Designing a minibinder against a Kribbella ArsR family regulator

An exposed strand edge poses a chemical problem: its backbone amides and carbonyls already hydrogen-bond with water. A binder must replace those bonds and add side chains that suit the surrounding surface. Our target, an ArsR family transcriptional regulator from Kribbella, offers such a strand, with helices nearby. All structures and binding changes here are computed, not measured in the lab.

Target sequence: MDNSLAERLARLERRLAALESTASTARSPVITADAVLESLREQVSPPGAVLSAGTVTLPTTGLVEWQNAHPTADLLEADWSTRASALAALANPIRLKLLQQILAGRTSVTALGEVEGLGTSGQIYHHLRHLTAEGWLHTPTRATYTIPTPRLPALLTLLTALTP

Starting binder, 85 residues: DKEVEAKFKFDEDEPGVLIVEIDGKEAENPASFSNVISFEWYRVANTGEINMKARFEFEGKLYEAKVEREPYSDEIKGKLLELKQ

Backbone model:
Amino acid sequence: MDNSLAERLARLERRLAALESTASTARSPVITADAVLESLREQVSPPGAVLSAGTVTLPTTGLVEWQNAHPTADLLEADWSTRASALAALANPIRLKLLQQILAGRTSVTALGEVEGLGTSGQIYHHLRHLTAEGWLHTPTRATYTIPTPRLPALLTLLTALTP
Amino acid sequence: DKEVEAKFKFDEDEPGVLIVEIDGKEAENPASFSNVISFEWYRVANTGEINMKARFEFEGKLYEAKVEREPYSDEIKGKLLELKQ
Repeated sequence: MDNSLAERLARLERRLAALESTASTARSPVITADAVLESLREQVSPPGAVLSAGTVTLPTTGLVEWQNAHPTADLLEADWSTRASALAALANPIRLKLLQQILAGRTSVTALGEVEGLGTSGQIYHHLRHLTAEGWLHTPTRATYTIPTPRLPALLTLLTALTP
Repeated sequence: DKEVEAKFKFDEDEPGVLIVEIDGKEAENPASFSNVISFEWYRVANTGEINMKARFEFEGKLYEAKVEREPYSDEIKGKLLELKQ
């Protein structure tokens, strides 16, 4: 008998038994940082991949969950300069504060104007137009600005990456 | 790249897993996504909105699936592209 085949069968039998035991005895374990990285390592080959994920409850949107995985090779081959204008739209303290207030439920220029430090209504409107032009906001109804749902994972992931 | 007819459903036992049946008339068991190359998905629990894009290899061909469920809808819409290699 091929020793390599017998060894492979024994490993598969042990893995099956472990899976059956886990399924019969417990609710899902809490995922730790080590478990997430180990799982990714098992699924990818060099040069690897970048994964981001979130499970968040937002003030007005409620529970939003996401998971993204992209091969490192694709990231390194992409033209990074095409991302510059979207990033520049975020590189302003007032625009970031506006996004934060909008996410919290202040979706009109009037409501945003009640927040100190955001400027005049005209200045607020100028910033909102800039964010809308770069895809960080849309106007689903008249006079209402919201973050498009597809952009929420990207925004929150970027803010996480920028945390000191 | 060319659009290919396919059927889409989400795995009832593993949320976030997309099942794609290719060649619509005689589907064998759905292709395993154990060899998914890249993916992006999000969902909004309160509305039922789902959006997913996945790139995967099946039977030696490279595919990209785009699947969505609009807020407050139970209809799944999808598009499958066979990609050039």

The binder's fourth strand and the following loop run along the target's strand, with binder F39, W41, R43 and A45 making backbone hydrogen bonds to target A69, Q67, E65 and L63, respectively. Binder R43 and R55 add salt bridges to target E65 and D74. Every mutation is in the binder, and each step starts from the current lead, the best design so far.

1. S38F+N46F+R55I. Predicted binding trails that of the starting design by a wide margin. In the starting binder, S38 rests against target P71, N46 grazes target T61 to L63, and R55 pairs with target D74. Isoleucine cannot keep that salt bridge, and the phenylalanines may crowd the interface, but the variant has no reliable placement to confirm either idea.

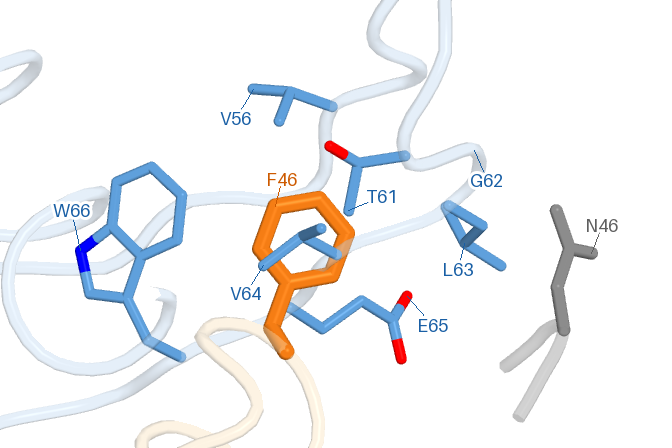
Overlay of N46F near target T61, G62 and L63, with the old side chain gray, the new one orange and target residues blue. These views use one predicted model apiece and draw its polar contacts as dashes; the description keeps to bonds found in a majority of the models.

2. N29I+A45V. Against the current lead, this pair likely wins on binding, and it is carried forward. Binder position 29 makes no lasting target contact either way. Binder V45 keeps alanine's backbone bond and packing with target L63, while binder W41 gains a hydrogen bond to target Q67 and binder V44 now meets target T61. Valine's preference for extended backbones may steady the pairing, though neither mutation is tested alone.

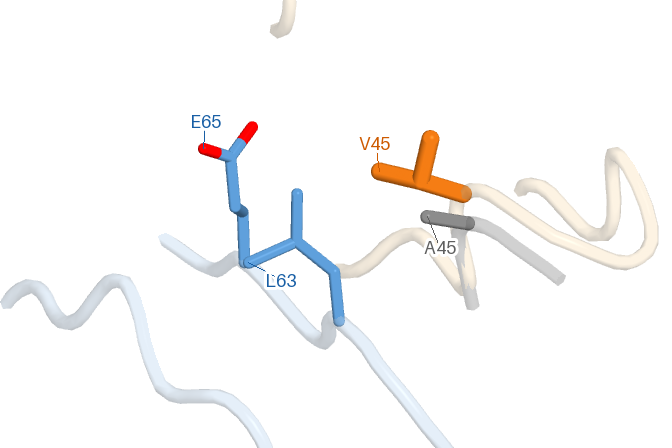
Overlay of A45V near target L63 and E65.

3. I37E. Following this mutation, the target is expected to be bound about as well as by the current lead, which stays. Binder I37 only brushes target P71 and D74, and glutamate brushes P71 alone. The position seems too peripheral for the added charge to matter.

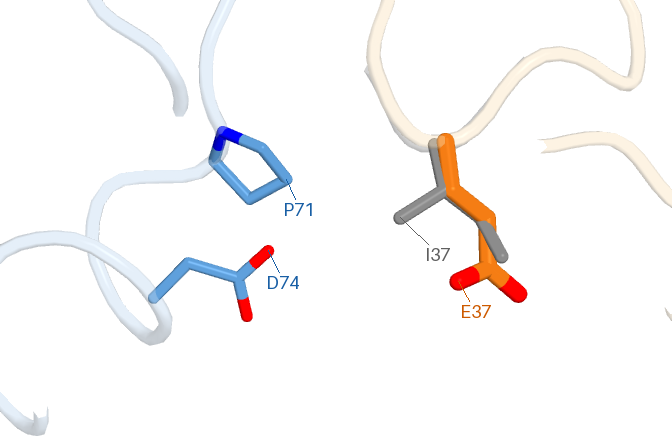
I37E near target P71 and D74.

4. A27I+S32N+E64L. The modelled complex holds together more tightly than the current lead's, so all three mutations are kept. Binder N32 newly grazes target Q43, while binder positions 27 and 64 have no persistent target contact before or after. So faint a touch does not explain the gain.

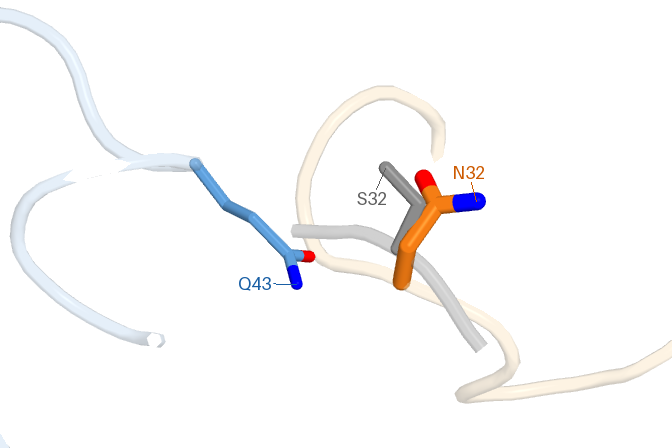
S32N near target Q43.

5. V36A+M52F. This pair is predicted to make a better binder, and the variant becomes the current lead. Neither position steadily touches the target, in old form or new. Elsewhere, binder F33 gains packing against target A49. The mutations may reposition its loop, but their shares cannot be separated.

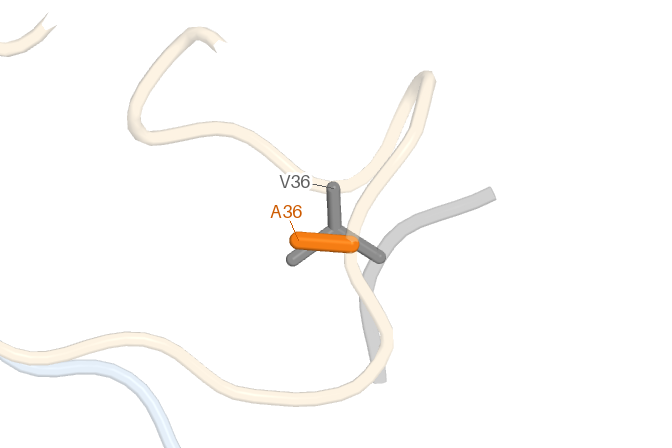
V36A, with no target residue close enough to be drawn.

6. E40Y+W41V+E49Q. I'd call this a heavy loser in predicted binding, and the lead stands. In the lead, E40 hydrogen-bonds to target H70, W41 lies across target E65 to Q67, and E49 touches target T149. The variant cannot be placed with confidence. Removing two charges and a broad ring plausibly disturbs too much of the strand's support.

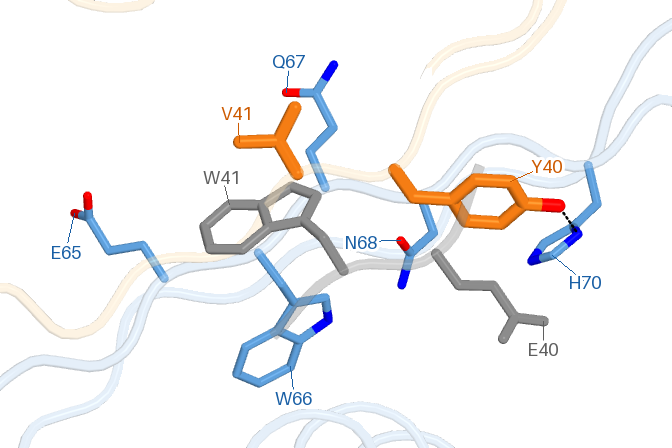
E40Y+W41V near target E65 to N68 and H70.

7. Y42M. Computed binding surpasses that of the current lead, and methionine is carried forward. Tyrosine packs against target W66, T149 and P150; methionine keeps the first two and reaches target P153 in place of P150. A flexible nonpolar chain probably fits better between strand and helix than a rigid ring. Target Q67 trades a hydrogen bond with binder W41 for one with the binder's A31 backbone, and binder S38 and F39 gain packing on target H70 and N68, respectively.

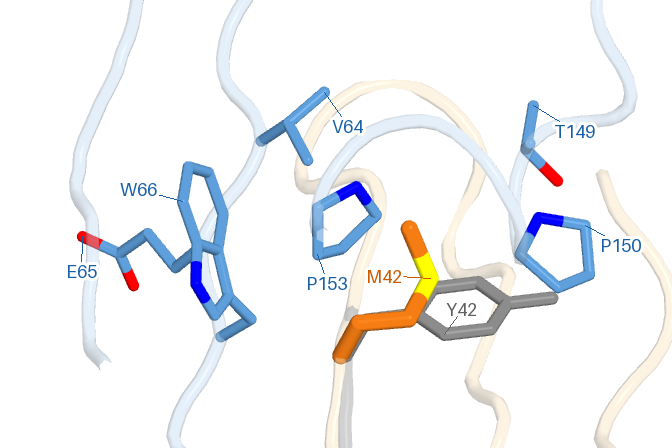
Y42M among target W66, T149, P150 and P153.

8. F39W+E40N+V44Q. Against the current lead, this set likely loses badly on binding and is dropped. In the lead, F39 covers target Q67 to A69, E40 bonds to target H70, and V44 touches target T61 and T149. No dependable complex emerges, so the larger ring, the lost charge and the polar replacement for valine all remain suspects.

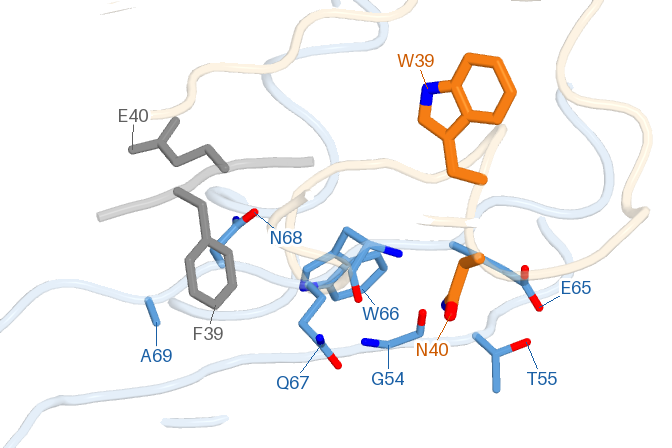
Overlay of F39W+E40N near target E65 to A69.

9. W41F+N51F. The target is predicted to be bound about as well as by the current lead, so neither mutation is kept. Binder F41 loses tryptophan's packing but retains the backbone bonds to target Q67 and N68. Binder F51 touches target P150, as asparagine does. Binder M42 gains contact with target V64, while binder R43 stops packing against target E65. Either tryptophan's packing is dispensable or the gains offset its loss.

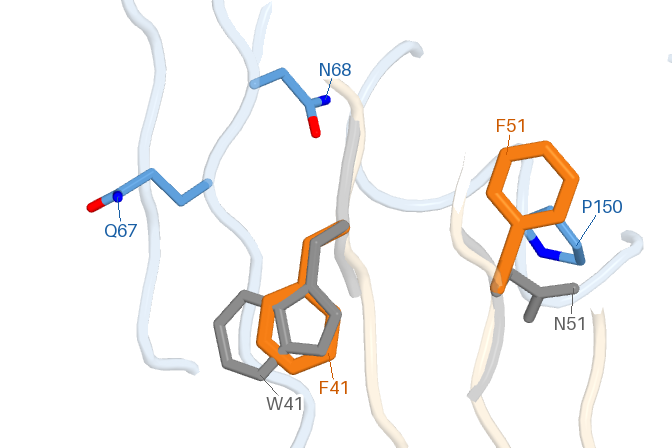
Overlay of W41F+N51F near target Q67, N68 and P150.

10. S38R+E40D. The complex is modelled as far less tight than the current lead's, and the pair is discarded. Binder S38 and E40 both contact target H70 in the lead. Arginine adds bulk and positive charge, and aspartate may be too short to keep the hydrogen bond, although the variant's position is too uncertain to check.

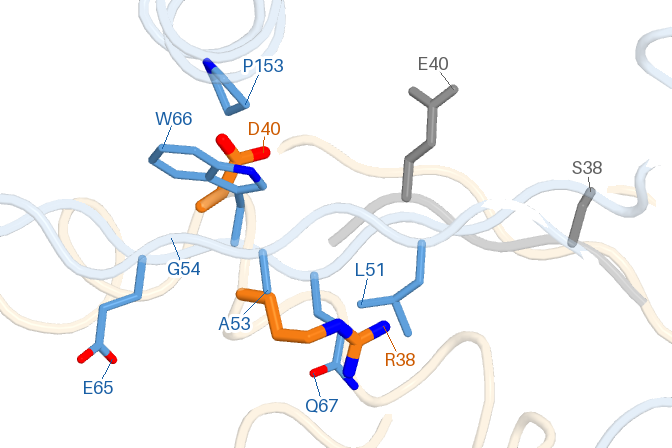
Overlay of S38R+E40D with target E65, W66, Q67 and P153.

11. S38A+V45I. These mutations are predicted to leave a much poorer binder than the current lead, which stays. One removes a hydroxyl beside target H70; the other adds a carbon beside target L63. No trustworthy bound structure results, and the old contacts do not explain why such small changes cost so much.

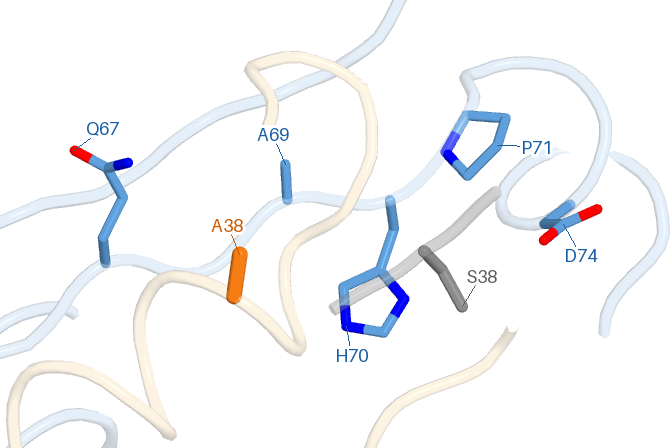
Overlay of S38A near target H70, P71 and D74.

12. S38N+E49L. I'd call this pair a predicted loser against the current lead, and it is set aside. Binder N38 still meets target H70, but binder L49 loses glutamate's hydrogen bond to target T149 and scarcely reaches it. Binder V44 and N51 lose packing on target T61 and P150, although binder F33 gains target P71. The lost polar bond may loosen that end of the interface.

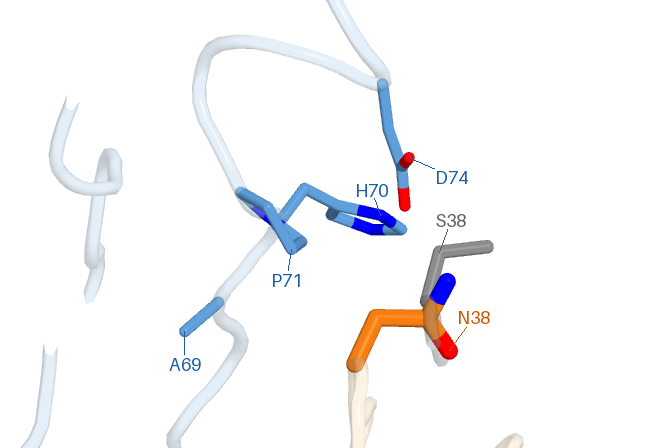
S38N near target A69, H70, P71 and D74.

13. M42Y+V45P. Expected binding falls behind that of the current lead, which is retained. Tyrosine returns to target P150 in place of P153, reversing step 7. Proline still touches target L63 but, having no amide hydrogen, loses the backbone bond. Binder S38, V44 and E49 also lose interactions. Both mutations plausibly contribute.

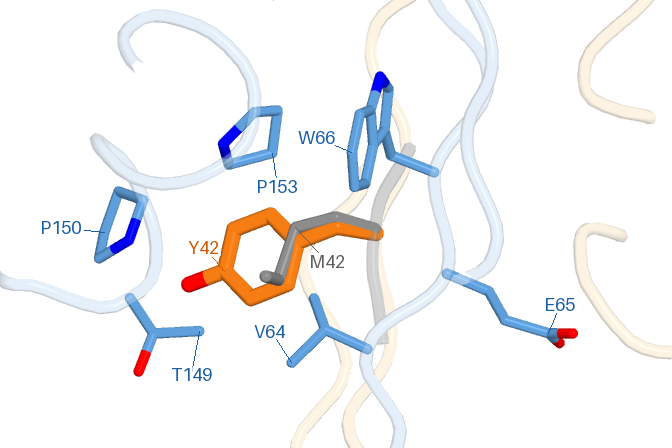
M42Y among target W66, T149, P150 and P153.

14. V45H+E49S. Against the current lead, this pair likely loses heavily on binding and is not kept. Histidine preserves the backbone bond to target L63 but shifts its packing from there to target G62. Serine, shorter than glutamate, has no stable contact with target T149. As in step 12, binder V44 and N51 lose packing, which suggests that binder E49 supports its neighbours.

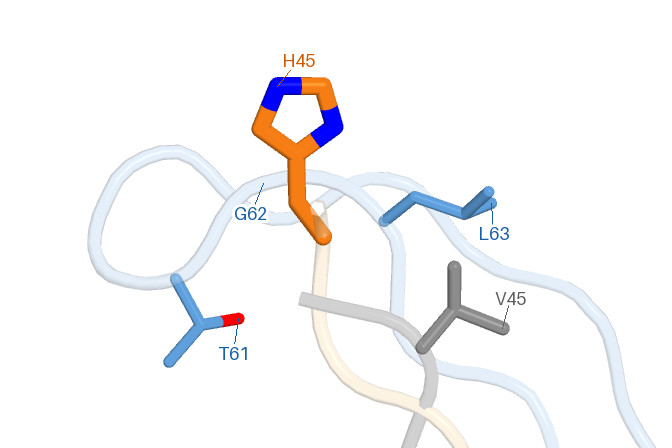
Overlay of V45H near target T61, G62 and L63.

15. E40S. Following this mutation, the target is expected to be bound less well than by the current lead, so glutamate stays. Glutamate packs against target N68 and H70 and hydrogen-bonds to the histidine, whereas serine only bonds to target N68. Binder A31, S38 and F39 lose their gains from step 7, though binder W41 regains its bond to target Q67. Reaching the histidine appears to help seat this stretch.

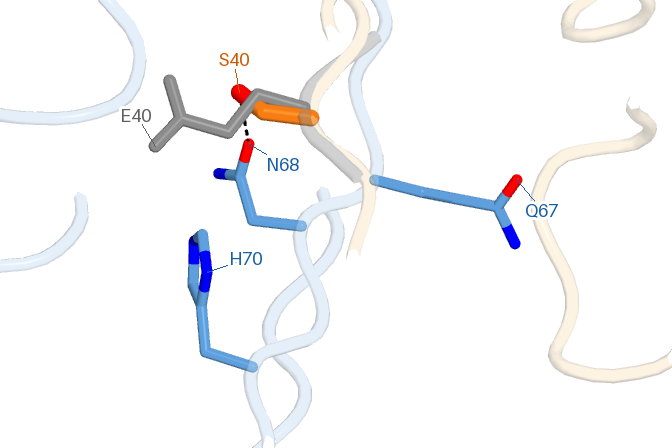
E40S near target Q67, N68 and H70.

16. F33N+F39L. The computed complex is less tight than the current lead's, and both mutations are dropped. Binder F33 lies on a largely nonpolar patch of target L40, Q43, V44, A49 and A69, where polar asparagine makes no lasting contact. Binder L39 keeps the backbone bond to target A69 but loses the ring's packing. Less buried surface probably explains the decline.

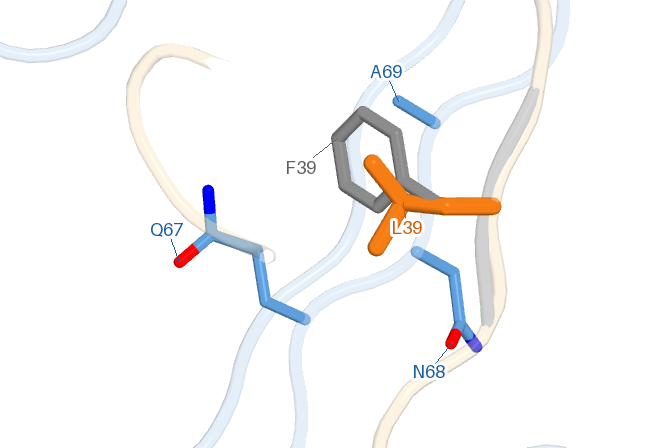
F39L near target Q67, N68 and A69.

17. S38Y+N46I. This pair is predicted to give a far poorer binder, leaving the lead unchanged. Tyrosine replaces a small residue against target H70, and isoleucine replaces a polar loop residue that skims target T61 to L63. Crowding or a distorted loop is possible, but the variant has no credible docked arrangement to inspect.

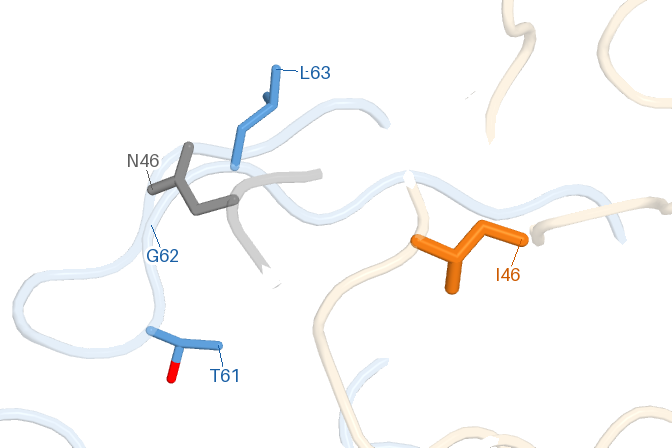
Overlay of N46I near target T61, G62 and L63.

18. F33L. I'd call this neutral for predicted binding, and the lead keeps phenylalanine. Leucine retains the backbone bond to target Q43 and packing on target Q43 and A69, while giving up target L40, V44 and A49. A smaller hydrophobic side chain apparently suffices.

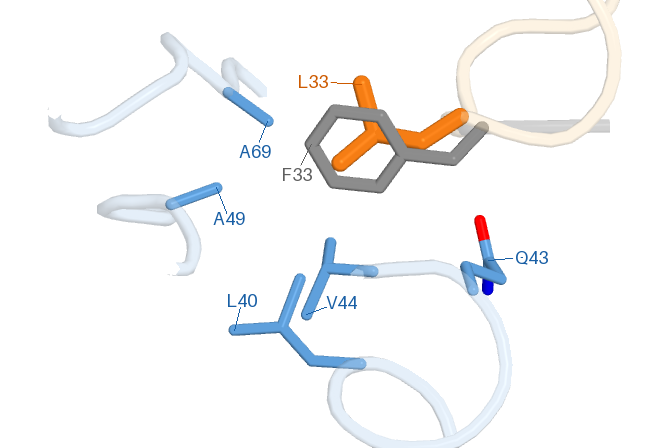
F33L near target L40, Q43, V44, A49 and A69.

The best design overall comes from step 7. It carries A27I+N29I+S32N+V36A+Y42M+A45V+M52F+E64L, has a confidently modelled interface, and is predicted to bind far better than the start.

Final sequence: DKEVEAKFKFDEDEPGVLIVEIDGKEIEIPANFSNAISFEWMRVVNTGEINFKARFEFEGKLYLAKVEREPYSDEIKGKLLELKQ

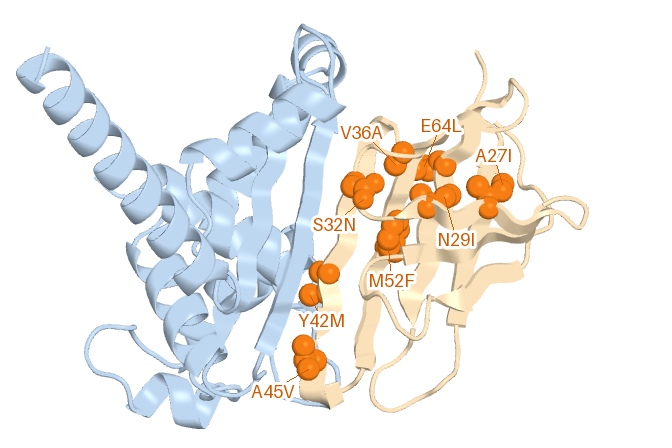
The whole final complex, with the target pale blue, the binder pale orange and side chains that differ from the start as orange spheres.

What does this target want? The predictions favor a binder whose positions 39, 41, 43 and 45 pair backbones with target A69, Q67, E65 and L63, in a pose where binder R43 and R55 form salt bridges to target E65 and D74. Single mutations give the clearest guidance: methionine over tyrosine at binder position 42, between target W66 and the helix; glutamate over serine at 40, reaching target H70; and either phenylalanine or leucine at 33, on the nonpolar patch.

Less certainly, because the mutations come in groups, the predictions favor binder S38, F39, V44 and V45, an aromatic residue at 41, and E49 to hydrogen-bond with target T149. They argue against proline at binder position 45, where it breaks the backbone pairing, and against stripping the rings from 33 and 39 together. They also discourage replacing binder S38, E40 or E49, since every variant that does so is predicted to bind worse.